# Mutating a minibinder against a VapC toxin

The target is a bacterial VapC family toxin from a type II toxin-antitoxin system.

Target sequence: MRVLLDTHTFLWAGLNSPKLSEHARAIFDDPAAQVSVSVVSLWEIAIKLGKGTLNLSEPFEPFVNRVLQELVVDRLPIKMPHLNCLTSLPYHHRDPFDRLLIAQALAEGVPLLSADAELDAYGLQRIW

Starting binder: MSKEEVKRRIEEYKKEFEELKKKEFKSREERRRVFLLQARKFVKLISENGSSEEAEKLRNEIIDYYRSI

Backbone model:
Amino acid sequence: MRVLLDTHTFLWAGLNSPKLSEHARAIFDDPAAQVSVSVVSLWEIAIKLGKGTLNLSEPFEPFVNRVLQELVVDRLPIKMPHLNCLTSLPYHHRDPFDRLLIAQALAEGVPLLSADAELDAYGLQRIW
Amino acid sequence: MSKEEVKRRIEEYKKEFEELKKKEFKSREERRRVFLLQARKFVKLISENGSSEEAEKLRNEIIDYYRSI
């Protein structure tokens, strides 16, 4: 099963947060899962660290590398089909990071692992 | 990747799996992480390049082993 993480899910998993659902935890322990984080989420994290609206006890690069290794998560780059999908995405909300993540999930044909039920408006598969 | 290259990679995974089963690890947690990584890499290989009866057999063996440890 292929799955794309949203930014909060990546952070919560890396911080071992109780906000991570039992279903999400089971996916991270599933040997048959293919779990990816978008470079869009990594970019969002970097921006928030630079602004001071997000704080981590580790520097950015060590934190990301540790989470990718420990949870066996692949990076998903931005590809032209993702951007194509974004150009026709309905405008249900304004967060540019979320909109590109949604476009990536739709273009890749994979569910998004996200606690945000408002994303259901886009017709993507959402797991939580 | 060619069919011959995929078959070669499958045999490399089988050899690595057998060697890892013999290896000593610092902790159960470290052992589980190593086998989780191997399982996911192999599942990705066959999902991207097509499966075979041989590939499915190894996939099941690796996954079953991980779930047993």

Every structure and binding outcome here comes from computation rather than from experiment.

## Candidate 1: R32H/S47A/Y66D

Problem: On the binder's second helix, R32 forms a salt bridge with target D29, and S47 grazes target Q34. On its third, Y66 hydrogen-bonds to D29 and rests against target P31. What happens when all three change?

Solution: Predicted affinity falls sharply, so the starting design remains the parent. No reliable binding pose emerges. A likely reason is that D29 loses both polar partners and faces a repelling aspartate.

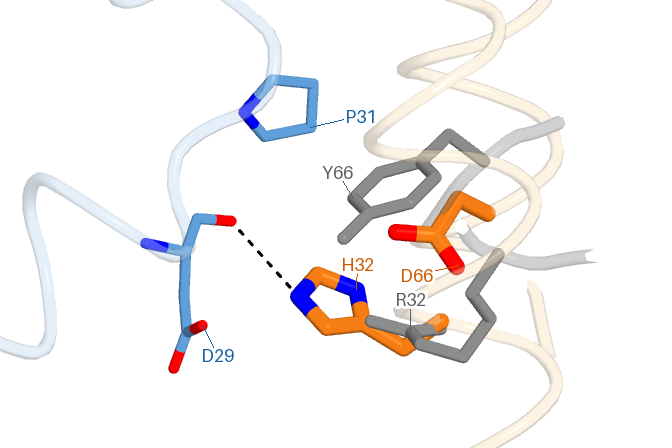
Y66D and R32H near target D29 and P31, with old side chains gray, new ones orange and target residues blue. These views use one predicted model apiece and draw its polar contacts as dashes; the text goes by what most predictions agree on, which may be fewer bonds.

## Candidate 2: R40M/K44Y/I63G

Problem: Binder R40, on helix 2, hydrogen-bonds to the target backbone at I27, F28, D30, A33 and L71 and touches P31 and V72. Binder K44 meets target Q34 and pairs with D74, while I63, on helix 3, covers target P31 and A32. How do methionine, tyrosine and glycine compare?

Solution: The candidate is predicted to bind far worse and is dropped. Its placement is uncertain, but methionine cannot donate arginine's hydrogen bonds, and glycine may loosen helix 3.

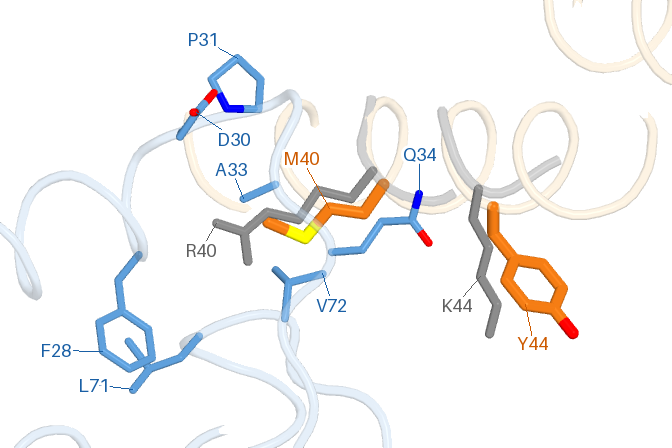
R40M and K44Y overlaid on the parent's pose, near target P31, Q34 and V72.

## Candidate 3: R33A/A39E/R40S

Problem: Along binder helix 2, R33 brushes target E70, A39 sits against target P31, and R40 holds the surrounding backbone. What do two shorter side chains and a new acid do?

Solution: They are predicted to weaken binding greatly, and the parent stays. No convincing complex forms. Serine is probably too short to reach the backbone, and glutamate adds negative charge near target D29 and D30.

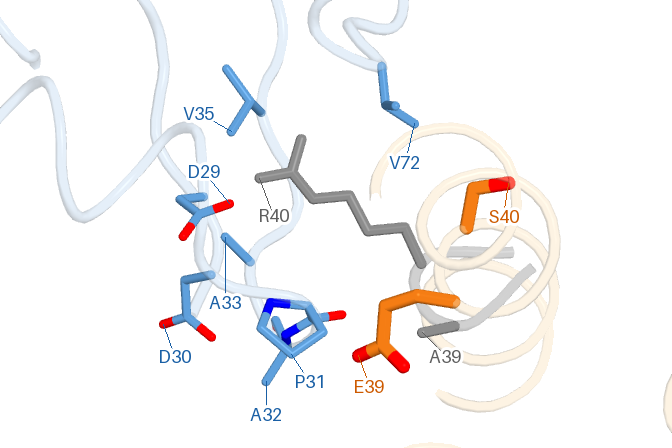
R40S and A39E overlaid on the parent's pose, near target D29, D30 and P31.

## Candidate 4: L37M/R40V/K44N

Problem: Binder L37, on helix 2, leans on target V72, near the backbone-binding R40 and the salt bridge from K44 to target D74. How does this stretch fare with only neutral replacements?

Solution: It underperforms heavily in silico and is discarded. There is no dependable pose to inspect, though valine offers no side-chain hydrogen bond and its branching may disfavor the helix.

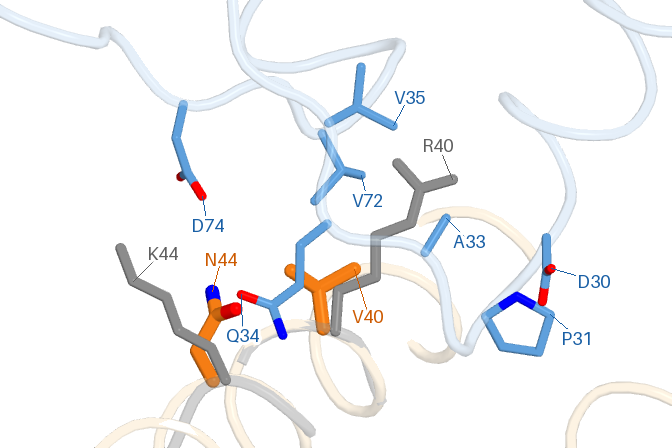
R40V and K44N overlaid on the parent's pose, near target P31, V72 and D74.

## Candidate 5: R32M/R40E/R67K

Problem: Binder R32 pairs with target D29, R67 on helix 3 pairs with target D30, and R40 binds the nearby backbone. What follows from exchanging these arginines?

Solution: The mutations are expected to reduce affinity severely, and none is kept. The binder finds no clear position, plausibly because glutamate presents negative charge to backbone oxygens that need a hydrogen-bond donor.

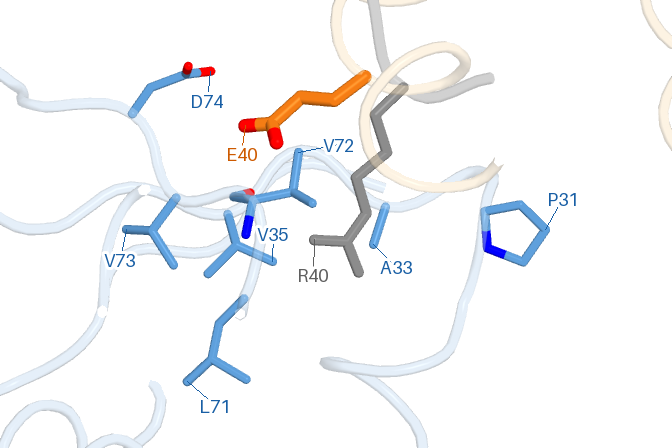
R40E overlaid on the parent's pose, near target P31, A33 and L71.

## Candidate 6: R33M/L37F/R67P

Problem: Binder R33 skims target E70, L37 contacts target V72, and R67 forms a salt bridge with target D30. How do three nonpolar replacements perform?

Solution: Predicted affinity drops steeply, leaving the parent in place. The bound arrangement is unresolved. Proline may distort the end of helix 3, and phenylalanine may crowd V72.

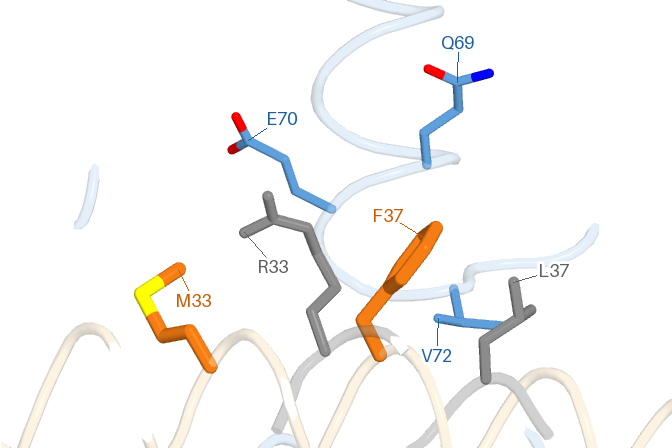
L37F and R33M beside target Q69, E70 and V72.

## Candidate 7: L37H/R40H/K44F

Problem: Binder L37 and R40 both touch target V72, R40 also bonds to the target backbone, and K44 reaches target Q34 and D74. What if each becomes a ring?

Solution: This candidate is predicted to bind better and becomes the parent. H37 keeps the V72 contact and adds a hydrogen bond to the backbone of target Q69. H40 retains the bond to target D30's backbone and still touches P31 and V72. F44 spreads across Q34, V72 and D74, and binder K41 now meets V72 too.

Histidine seems to suit this surface because it can both pack and donate a hydrogen bond. The added packing may offset the lost polar contacts, but no single mutation can take the credit.

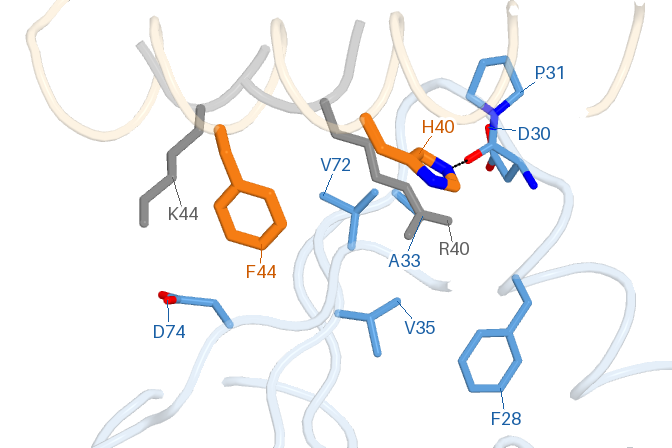
R40H and K44F beside target D30, P31, V72 and D74.

## Candidate 8: A39R/K41Q/Y66F

Problem: In the new parent, binder A39 and Y66 lie against target P31, and K41, on helix 2, against target V72. What comes of arginine, glutamine and phenylalanine here?

Solution: Binding is predicted to be much weaker, so the parent is unchanged. No trustworthy pose results. Arginine may overfill the space beside P31, although the other mutations could contribute.

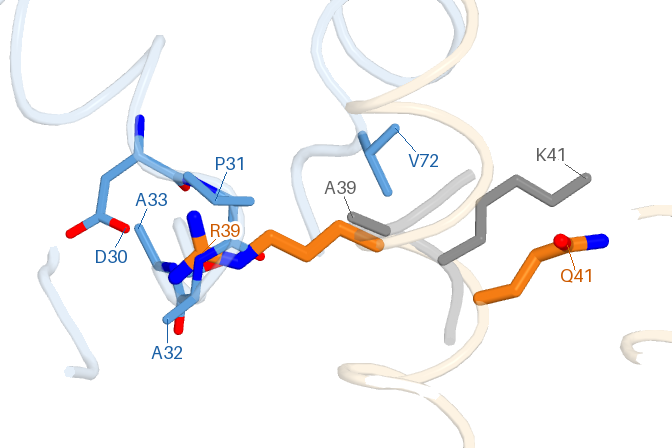
A39R and K41Q overlaid on the parent's pose, near target P31 and V72.

## Candidate 9: H40F/V43I/F44W

Problem: Binder H40 bonds to the backbone of target D30. Further along helix 2, V43 touches target Q34, and F44 covers target Q34, V72 and D74. What does extra bulk do?

Solution: The candidate underperforms by a wide margin in silico and is set aside. Its contacts cannot be assigned, but phenylalanine lacks histidine's hydrogen-bond donor, and the larger neighbors may not fit.

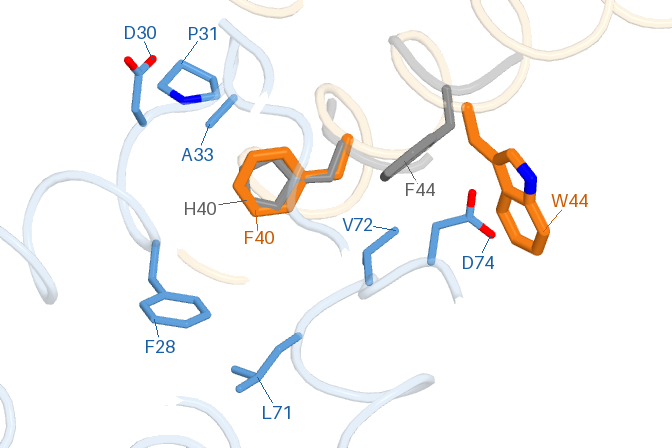
H40F and F44W overlaid on the parent's pose, near target D30, V72 and D74.

## Candidate 10: L36H/H37I/S47Q

Problem: On binder helix 2, L36 rests on target D29 and P31, H37 bonds to target Q69's backbone, and S47 now hydrogen-bonds to target Q34. How does rearranging the polar groups play out?

Solution: A large fall in predicted affinity rules the candidate out. No pose is well supported. Isoleucine cannot make the Q69 bond, and glutamine may be too long to replace serine beside Q34.

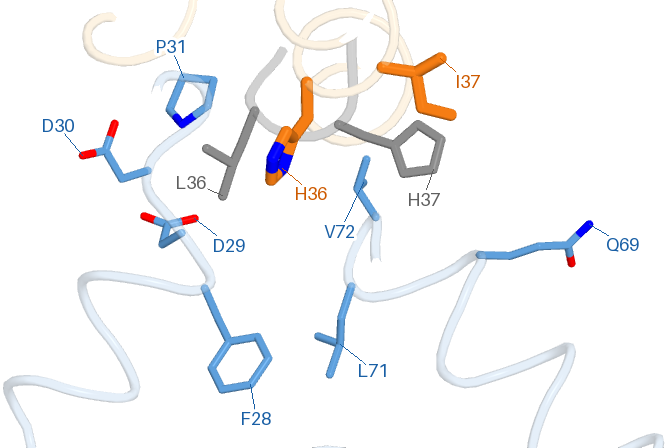
L36H and H37I beside target D29, P31, Q69 and V72.

## Candidate 11: E30D/E48R/R59K

Problem: On binder helix 2, E30 has no lasting target contact, and E48 lies near the similarly charged target D74. R59, on helix 3, only grazes target A32. What is the effect of two conservative swaps and a charge reversal?

Solution: Predicted affinity rises, and all three mutations carry forward. R48 forms a salt bridge with D74, while binder D30 and K59 make no steady contact. Turning repulsion into attraction is the likeliest explanation, though E48R is not tested alone.

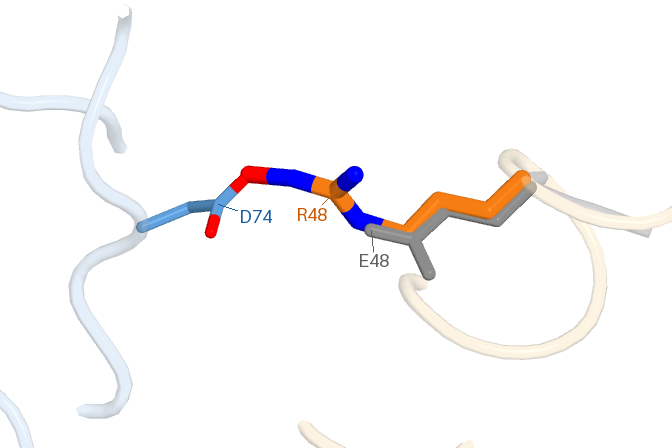
E48R beside target D74.

## Candidate 12: L36I/I62M/D64S

Problem: Binder L36 contacts target D29 and P31, whereas I62 and D64, on helix 3, have no consistent target partner. Does changing them matter?

Solution: The mutations are expected to enhance affinity, giving a new parent. I36 touches the same residues as before, and M62 and S64 stay off the interface. Elsewhere, binder R32 and Y66 regain their salt bridge and hydrogen bond to D29, and H37 picks up target E70. A subtle shift in seating may be responsible, but the contacts do not reveal which mutation causes it.

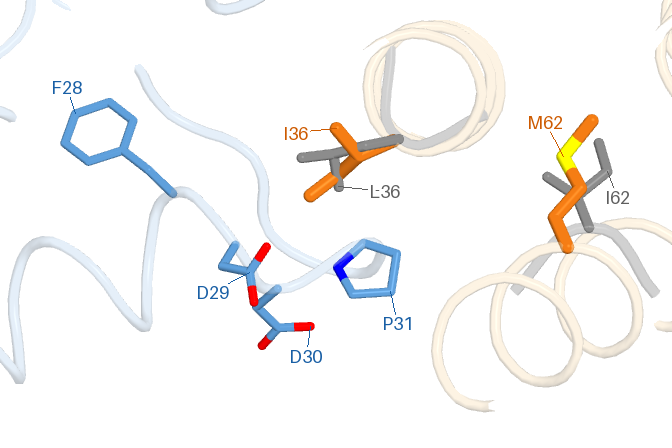
L36I and I62M, shown with target F28, D29, D30 and P31.

## Candidate 13: H37F/V43L/Y66D

Problem: Binder H37 bonds to target Q69's backbone and touches E70 and V72. Binder V43 meets target Q34, and Y66 engages target D29 and P31. How do phenylalanine, leucine and aspartate fare?

Solution: This version is predicted to bind much worse, and the parent stands. It has no settled pose. Phenylalanine cannot supply the backbone bond, and aspartate probably repels D29, as suspected in candidate 1.

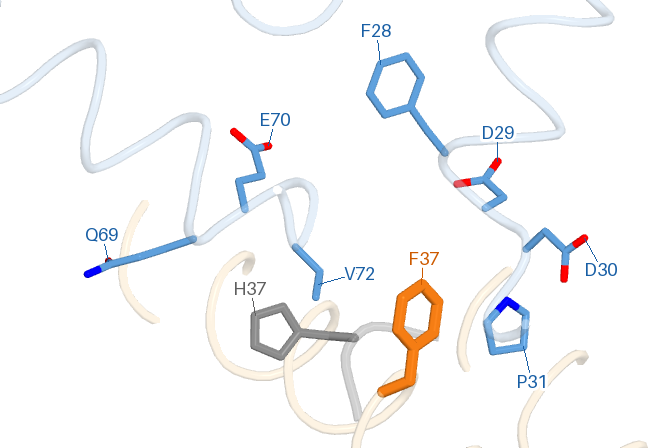
H37F beside target Q69, E70 and V72.

## Candidate 14: A39L/F44Y/R48Y

Problem: Binder A39 abuts target P31, F44 lies over target Q34, V72 and D74, and R48 pairs with D74. What do a leucine and two tyrosines bring?

Solution: Together they are predicted to weaken binding substantially and are not retained. The complex is poorly defined. Tyrosine cannot replace the salt bridge, and leucine may be too large beside P31.

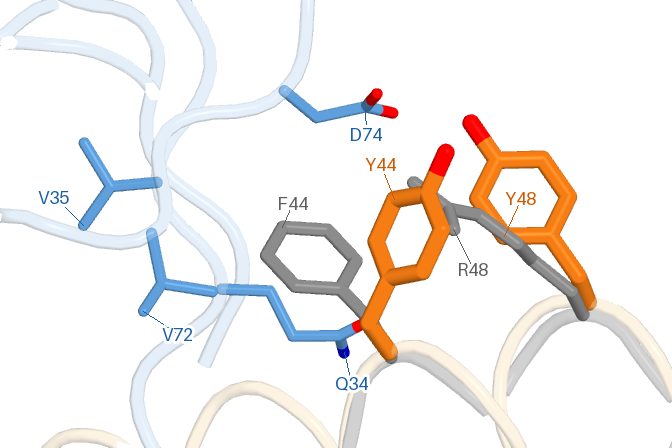
F44Y and R48Y overlaid on the parent's pose, near target Q34, V72 and D74.

## Candidate 15: R32H/V43Y/F44W

Problem: Binder R32 pairs with target D29, while V43 and F44 share target Q34. How does the interface respond to a histidine and two large aromatics?

Solution: Predicted affinity plunges, so the parent is kept. No credible pose appears. The adjacent rings may crowd the target's strand, and mostly neutral histidine is probably a poor partner for D29.

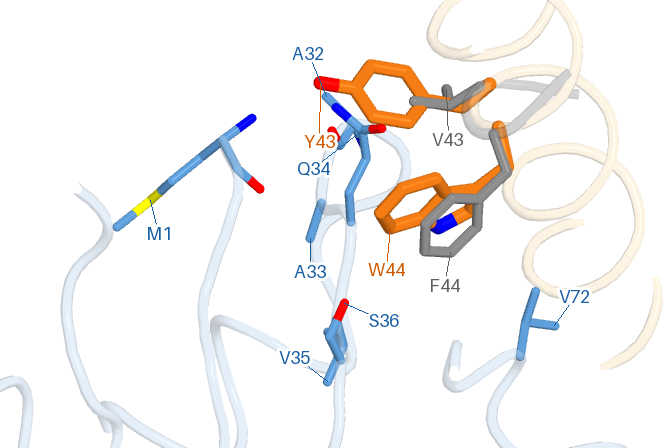
F44W and V43Y overlaid on the parent's pose, near target A32, Q34 and V72.

## Candidate 16: A39G/S47T/R48I

Problem: Binder A39 touches target P31, S47 hydrogen-bonds to target Q34, and R48 pairs with target D74. What happens with glycine and two branched side chains?

Solution: The candidate strongly underperforms in silico and is not adopted. Its binding mode is unclear. Isoleucine removes the charge facing D74, and glycine may cost both packing and helix stability.

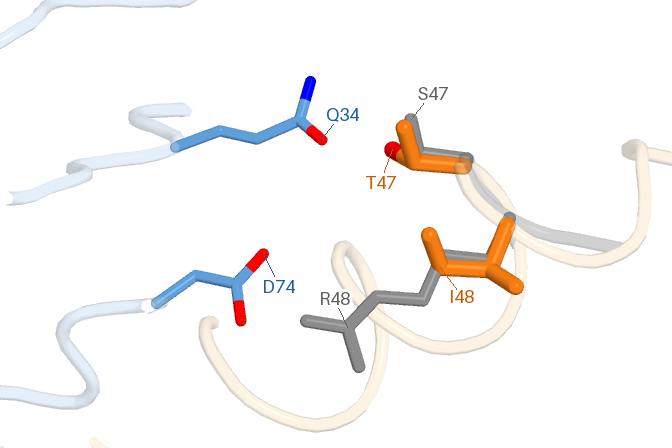
S47T and R48I overlaid on the parent's pose, near target Q34 and D74.

## What this target wants from a binder

Candidate 12 is the best design overall and is predicted to bind far better than the start, with a confidently modelled interface. It carries E30D/L36I/L37H/R40H/K44F/E48R/R59K/I62M/D64S.

Final binder: MSKEEVKRRIEEYKKEFEELKKKEFKSREDRRRVFIHQAHKFVFLISRNGSSEEAEKLKNEMISYYRSI

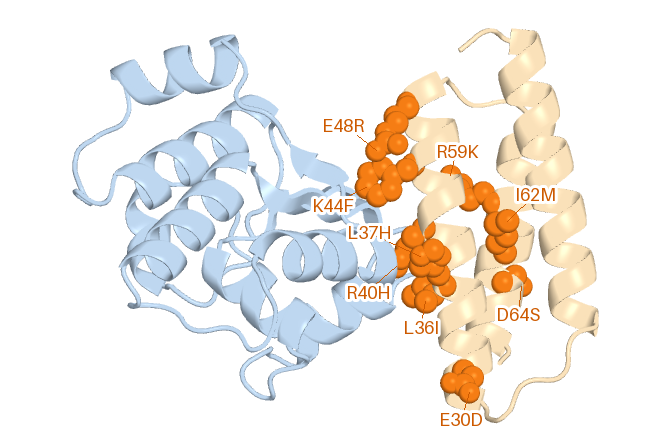
The final complex, with the target pale blue, the binder pale orange and side chains that differ from the start as orange spheres.

The predictions favor side chains at binder positions 37 and 40 that both pack and donate hydrogen bonds: histidines here touch target V72 and bond to the backbone at Q69 and D30. They also favor arginines at 32 and 48, opposite target D29 and D74.

Around target P31, the preferred binder offers an aliphatic residue at 36, a small alanine at 39, isoleucine at 63 and a tyrosine at 66 that also bonds to D29. Binder V43, F44 and S47 meet target Q34 with moderate hydrophobic bulk and a short polar group, while F44 and K41 cover V72.

Because every mutation comes in a group, the cautions are inferences. The predictions disfavor acids facing target D29, D30 or D74, loss of the donor at binder position 40, replacement of A39, extra bulk at 43 and 44, and glycine or proline in the contacting helices.